The target is the Lipocalin-like domain-containing protein from Dyadobacter.

Target sequence: MKKTLFILTFLAFVQCRESRKVDPEPLPEIASIAGKWRVIAYSRASGDSLITDTVTTENAAFYVFRYDGVLVNENGYRPCCLPQNYFLNENFFEAKPLKPVESDPACQYVYCGGCPEMTLTTPTADNLLMETCKGTYTSLVREK

Starting binder: GKEIITQEEFDEIFKDAFSDGQRPPLPPPSEEELEEILKVFSKNALITELEFEKDGKVEKWVHIEENGQNFLIPLPQ

A model of the two together, with the target as the first chain:
């Protein structure tokens, strides 16, 4: 009788641990950018000025930096034409997937003009500035 | 919009995409696939249909400019 109660308690503990769908903690090198981000503006240099085009919430694109630093779109695919290696606040990071990831299926139709580097800065904990080509910027806010 | 250009003008757009040599031609998407692909880009992206002659034949492409980057998608003949 008492042994049957012990077995049921043990199974409950095992089931609770196995039912969690939680990613590990982000790698320390990219912890500041891990999570989902919403594009709010695009900017380009024009002489000494920046020309900024704001993006409405309804038209926003989203990017996710996974816990392993891999950049994906909101569907979990690697976006076309964006490098996976980047500088974060002047520190180089090489994103090596720790869980599977595939390129977006759209990429099979697309030729990309390359820009060699992606540079990320975090002016605040909830703001991200992405430079994908020299003198062109994408401004993002952390999505809740 | 639609632009008729020269092969040389097209090759200027393409030079950065093929710096490491030639790749096989990509297949053109269907009309439905093209519509889904275009949703991936910002509504502020500049989208142009390009047309040029190469070896006596007309080629058609979609050119997308987004945040300083260039993208090219082949269209059916």

All structures and binding outcomes here came from computation, and none was measured.

## Trial 1

L26->D + N67->G was predicted to be neutral for binding. Binder loop residue L26 had rested against target Y109, V110 and Y111, with a backbone hydrogen bond to Y111, whereas aspartate made no lasting contact. In another binder loop, N67 had touched target Y42 and hydrogen-bonded to T136 and T138; glycine made a backbone bond to T132 instead. Losses and gains may have cancelled, and the starting design remained the baseline.

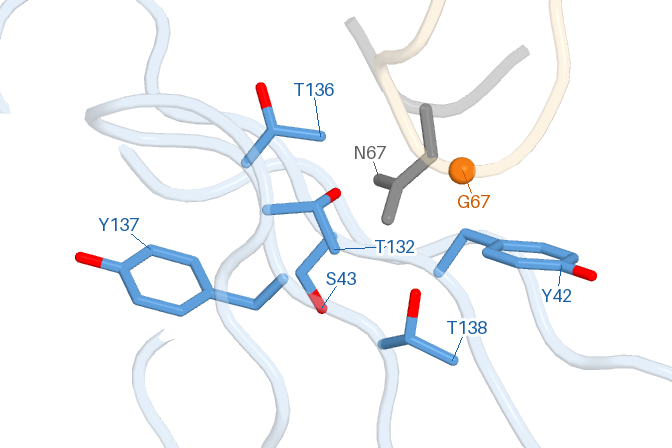
N67->G near target Y42, T132, T136 and T138, with the old side chain in gray, the new in orange and target residues in blue. Here and below, any dashes link polar atoms that lie close in one sampled model; a bond that most other predictions lack is treated as absent in the text.

## Trial 2

With P27->V + N67->S, predicted affinity fell. Binder loop residue P27 had lain against target Y109, and N67 had bonded to T136 and T138. The variant could not be placed reliably on the target, so there were no new contacts to explain the loss. Neither replacement was kept.

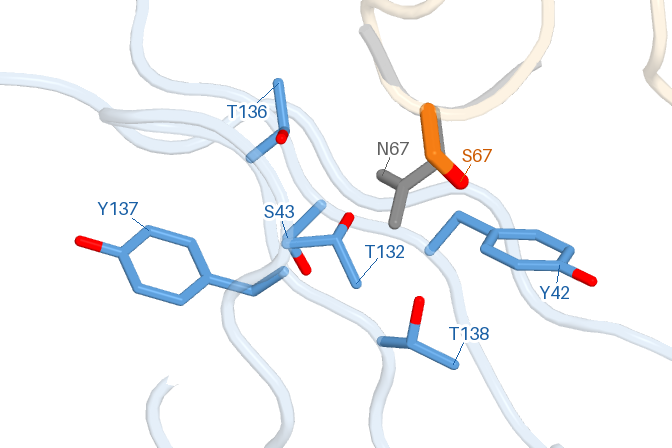
N67->S laid onto the earlier design's pose, near target Y42, T132, T136 and T138.

## Trial 3

Once F18->K + L72->F was made, the modelled interaction was strengthened, and this became the baseline. Binder loop residue 18 traded aromatic packing on target Y111 for a backbone hydrogen bond to C112. In the binder's fourth strand, F72 kept leucine's backbone bond to Y111, while binder L26 shifted from Y111 toward Q108. Extra main-chain pairing with this target loop may have helped, though neither replacement could be credited alone.

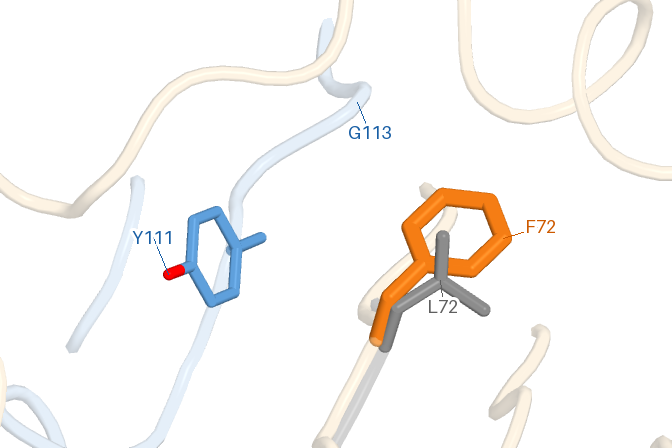
L72->F beside target Y111 and G113.

## Trial 4

Next came D20->W + L26->D + F72->L. The predicted verdict was a large loss, so the baseline stood. Binder loop residue D20 had hydrogen-bonded to the backbones of target C81 and V110 while nestling against C107 and C112. Tryptophan lay across C81 and the C112 to P116 stretch with neither bond, and binder K18 lost its bond to C112. D26 let go of target Q108 and Y109, while L72 kept the bond to Y111. A bulky ring probably suited position 20 poorly, but the other replacements could have contributed.

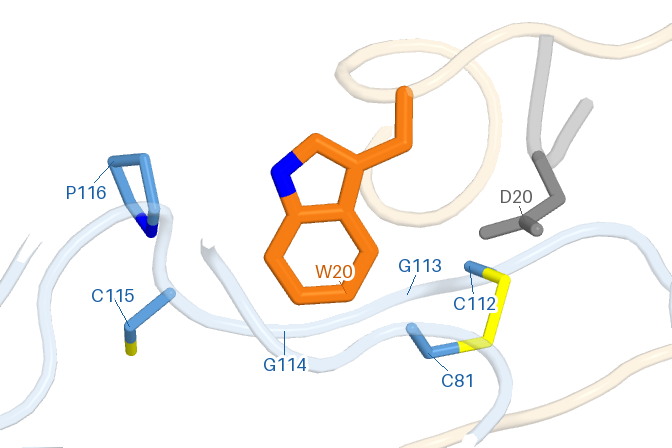
D20->W near target C81 and C112 through P116, with the old binder laid onto the new pose.

## Trial 5

The L26->D replacement alone spared predicted affinity and was not adopted. The binder's leucine had packed against target Q108 and Y109; aspartate only grazed Q108. Small contacts gained elsewhere, including binder E33 on target Y109, may have compensated. This pointed to positions 20 and 72 as the likelier sources of the previous loss.

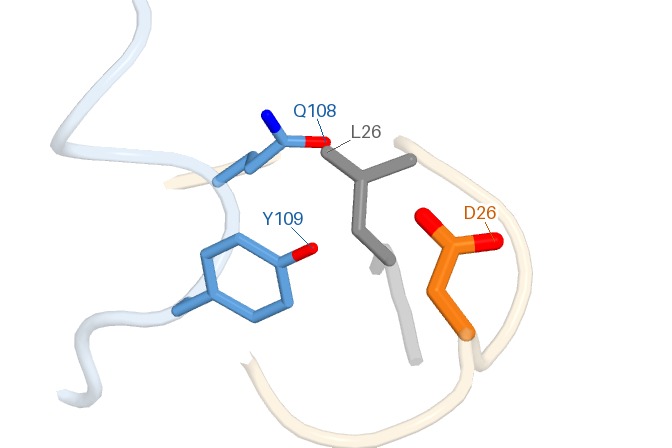
L26->D beside target Q108 and Y109.

## Trial 6

With Q69->R + F72->V, the binder underperformed the baseline in the prediction and was set aside. In its fourth strand, Q69 had only brushed the target around C81 and T132, whereas arginine packed against L82 and T132. V72 kept the backbone bond to target Y111 and touched that residue too. However, binder K18 lost its bond to C112, which may have outweighed the added packing.

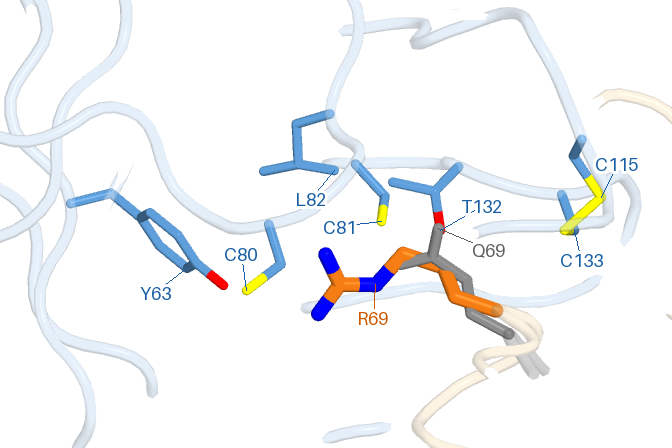
Q69->R among target C81, L82, T132 and C133.

## Trial 7

F72->Y was computed to be unfavorable for binding. The binder's tyrosine preserved the backbone bond to target Y111 and added contact with G113, so the contacts did not explain the decline. Its extra hydroxyl may have been awkward to accommodate there. F72 stayed.

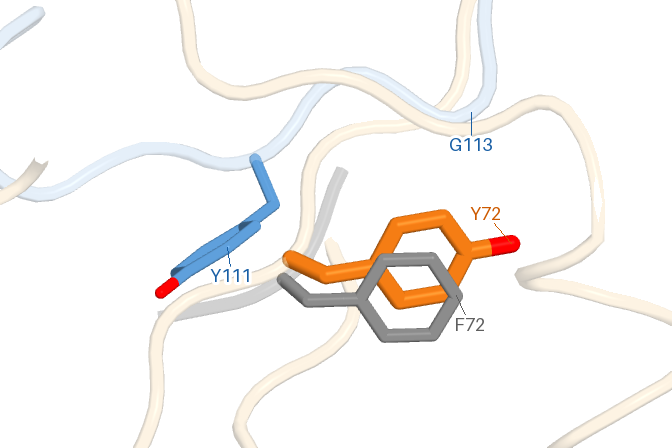
F72->Y next to target Y111 and G113.

## Trial 8

After K18->D, affinity was expected to decrease, and lysine was retained. Binder K18 had made a backbone hydrogen bond to target C112, while aspartate held no stable contact. A side chain can influence a main-chain bond by changing the shape its loop prefers, which may have happened here.

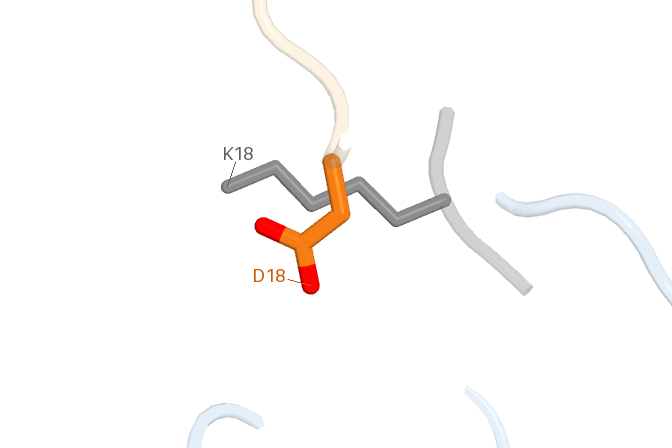
K18->D with the old binder laid onto the new pose and no target residue close enough to draw.

## Trial 9

Once A17->G was made, the modelled interaction was preserved at about the baseline's level. This binder loop alanine had only skimmed target Y111, C112 and G113, and glycine still skimmed C112. The methyl group apparently contributed little, and the replacement was not carried forward.

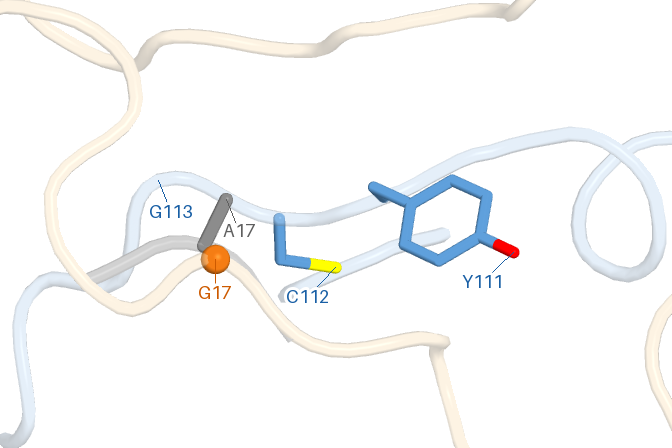
A17->G near target Y111, C112 and G113.

## Trial 10

For K18->I + F71->Y, the computed verdict was a loss. Binder I18 kept the backbone bond to target C112, and Y71 in the fourth strand packed against C81 and V110 just as phenylalanine had. The contacts offered no explanation, although a hydroxyl beside those nonpolar residues or a branched side chain in the loop could have carried a cost. Both were dropped.

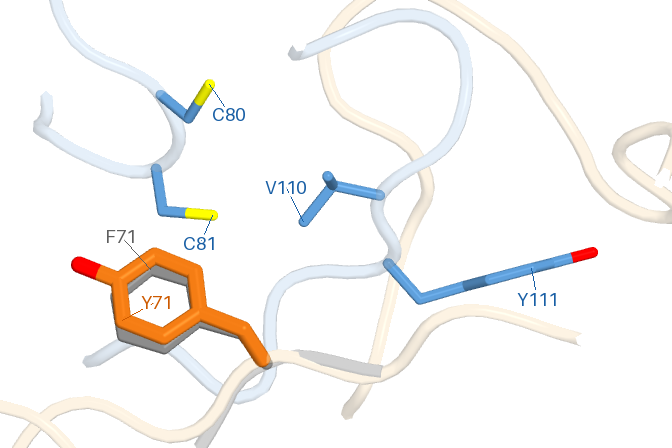
F71->Y beside target C80, C81, V110 and Y111.

## Trial 11

The D20->Q + P27->E + F72->L replacements severely compromised predicted affinity and were discarded. Binder Q20 bonded to the backbone of target G114, giving up aspartate's bonds to C81 and V110 and its fit against C107 and C112. E27 lost proline's faint contact with Y109, and L72 kept the bond to Y111. As in trial 4, a longer residue at 20 abandoned its original partners. Both variants also carried F72->L, however, so the blame could not be placed on position 20 alone.

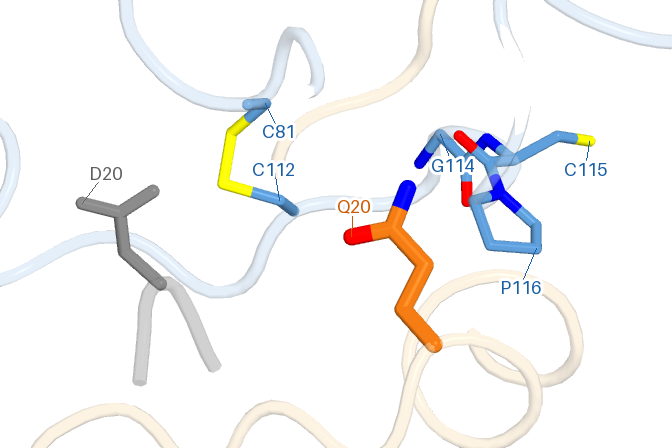
D20->Q near target C81, C112 and G114, with the old binder laid onto the new pose.

## Trial 12

With N67->G alone, the binder was predicted to outperform the baseline, and took its place. Asparagine's hydrogen bonds to target T136 and T138 and its packing on Y42 gave way to glancing contacts, while binder Q69 settled against T132. The lost bonds were evidently dispensable, and glycine's backbone freedom may have relaxed the loop leading into the fourth strand. The same replacement had been part of a neutral pair in trial 1, on a different background.

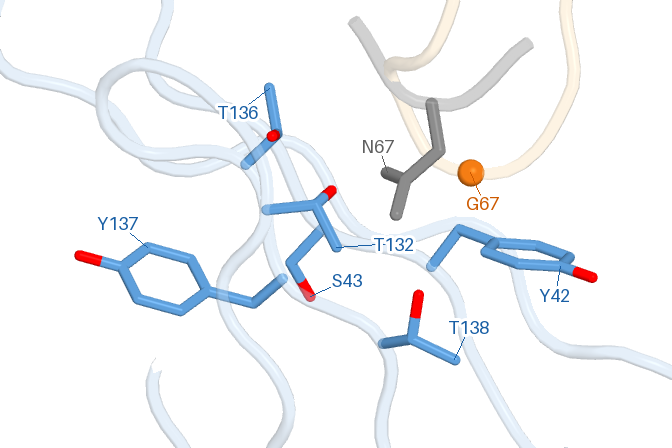
N67->G facing target Y42, T132, T136 and T138.

## Trial 13

L26->Y came out as unfavorable for predicted binding, so leucine stayed. Binder L26 had packed against target Q108 and Y109, with a backbone bond to Q108 in this baseline, and tyrosine kept none of that. Since aspartate had earlier shed most contact here without penalty, the ring's bulk may have been the problem.

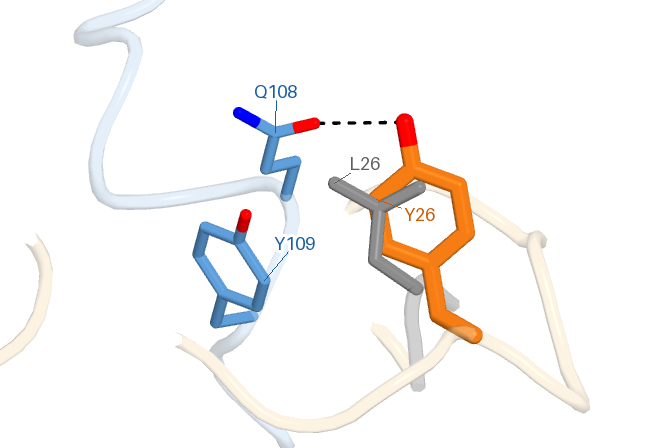
L26->Y near target Q108 and Y109.

## Trial 14

With S19->K + R23->G + P74->K, computed affinity increased, giving a new baseline. Binder loop residue S19 had hardly reached target V110 and Y111, but lysine packed against Y111 and hydrogen-bonded to the backbone of Q108. That suited a side chain with a long nonpolar stem and a hydrogen-bond donor at its tip. Binder G23 gave up arginine's contact with Q108, and K74 gave up proline's with Y111, while I73 gained contact with Y109. K19 was a plausible contributor, but the three were not separated.

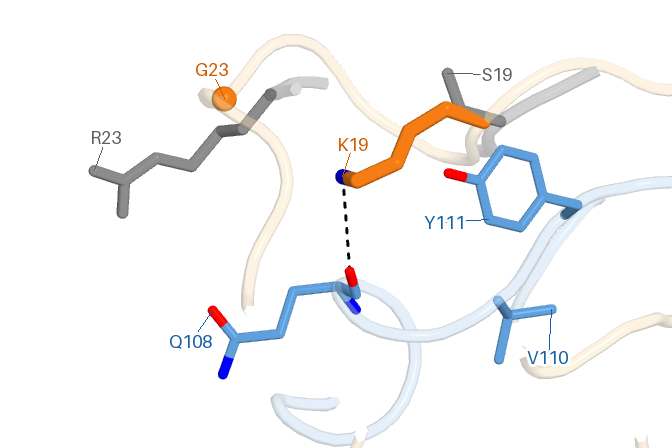
S19->K + R23->G near target Q108, V110 and Y111.

## Trial 15

Once F14->Q + L26->H + F41->W was made, the predicted interaction was undermined, and the baseline held. In the binder's first helix, F14 had packed against target Y111, which glutamine scarcely reached. H26 kept contact with Q108 but lost Y109, while W41, in a binder loop, leaned more firmly on V110. Binder D20 also lost contact with C107, and N44 its bond to the N59 backbone. Poorer coverage of the two target tyrosines may have outweighed the new packing.

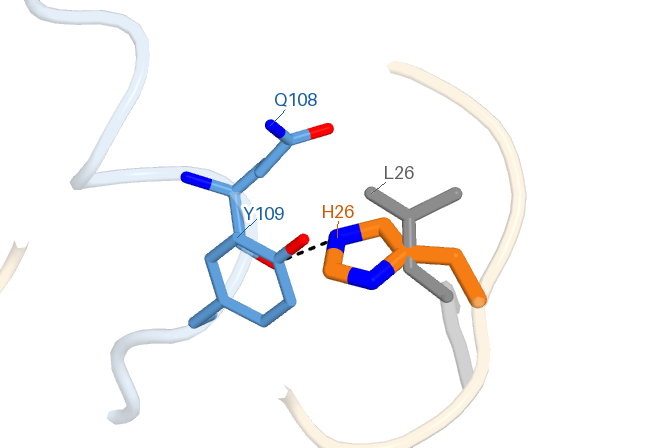
L26->H beside target Q108 and Y109.

## Trial 16

The modelled verdict on S42->V + F72->M was a loss, and neither was kept. Binder loop residue S42 had lightly touched target Y42, N59 and A61, and valine made no lasting contact. M72 retained the backbone bond to target Y111 but lacked the packing that phenylalanine provided in this baseline. Binder K18, K19 and D20 each lost a contact too, despite gains at F14 and D16, suggesting that the loop had been unsettled.

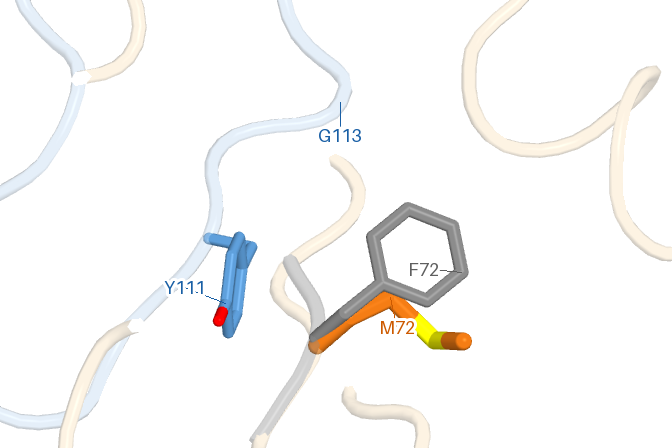
F72->M next to target Y111 and G113.

## Trial 17

The F14->Y + K19->E replacements reduced expected affinity and were not adopted. Both binder residues still packed against target Y111, but E19 lost the bond to the Q108 backbone. This made chemical sense, as a carboxylate cannot donate a hydrogen bond to a backbone carbonyl. Binder D20 also slipped off C80 and C81, and N44 lost its bond to N59. A separate cost from Y14 could not be excluded.

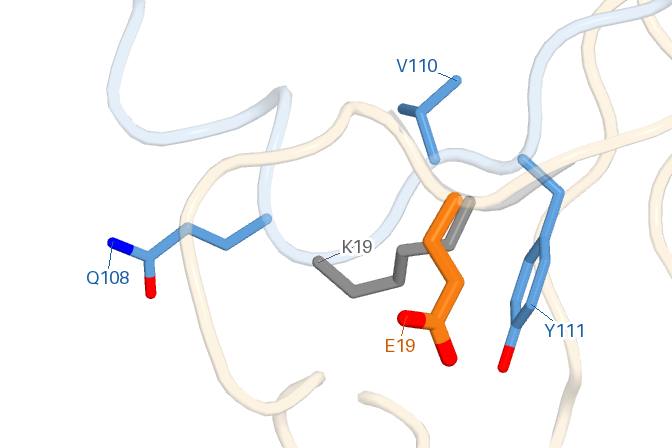
K19->E near target Q108, V110 and Y111.

## Trial 18

With E33->D + F41->Y, the binder was computed to underperform the baseline, which was retained. In its second helix, D33 hydrogen-bonded to target Y109, which glutamate had only grazed. Binder Y41 lost phenylalanine's light contact with V110, and D20 stopped packing against C81. Binder L26 gained contacts with V110 and Y111, so the contacts gave no clear reason for the loss.

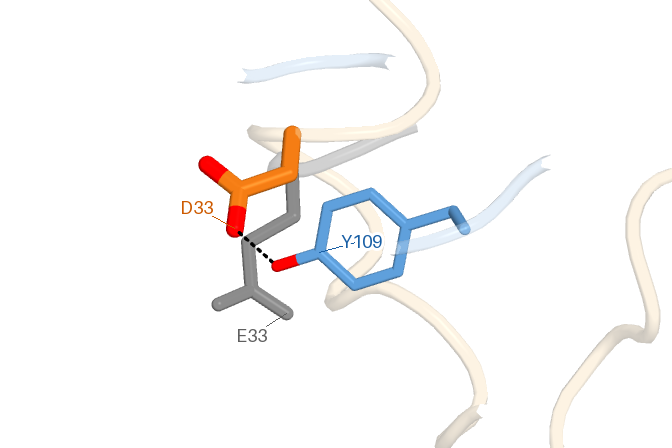
E33->D beside target Y109.

## What the predictions favored

The best design came from trial 14 and carried F18->K + S19->K + R23->G + N67->G + L72->F + P74->K. It was predicted to bind far better than the start, with a confidently modelled interface.

Final binder: GKEIITQEEFDEIFKDAKKDGQGPPLPPPSEEELEEILKVFSKNALITELEFEKDGKVEKWVHIEEGGQNFFIKLPQ

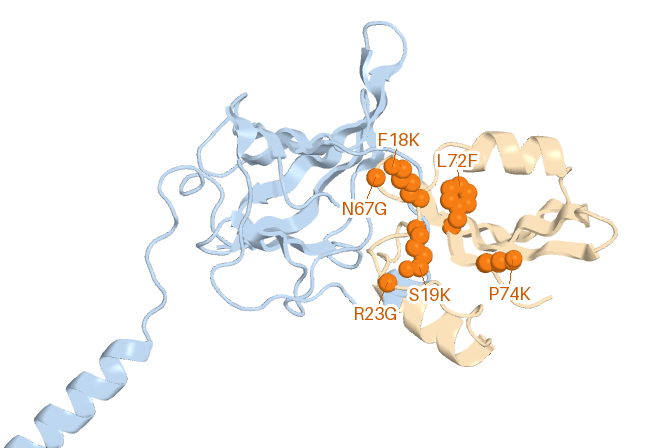
The final complex, with the target in pale blue, the binder in pale orange and side chains that differ from the start as orange spheres.

The predictions favored gripping the target's A106 to G113 segment through both backbone and side chains. Binder K18, D20, N70 and F72 paired with the main chain of target C112, V110, G113 and Y111, respectively. Target Y111 was covered by binder F14, W61, F72 and the stem of K19, and target Y109 by the nonpolar L26, P29, I37 and I73. Binder F71 lay against target C81 and V110.

The favored side chains were a compact aspartate at binder position 20, fitted among the target's cysteines, lysines at 18 and 19, phenylalanine at 72 and glycine at 67. Only the gain from glycine was isolated. Position 17 tolerated glycine, and 26 tolerated aspartate.

The clearest things to avoid were aspartate at 18 and tyrosine at 26 or 72, each predicted to weaken binding on its own. Combined replacements also argued, less directly, against longer residues at 20, glutamate at 19, tyrosine at 71 and nonaromatic residues at 14 or 72. Extra contacts were no guarantee of better predicted binding, especially when the binder's 18 to 20 loop lost some of its hold.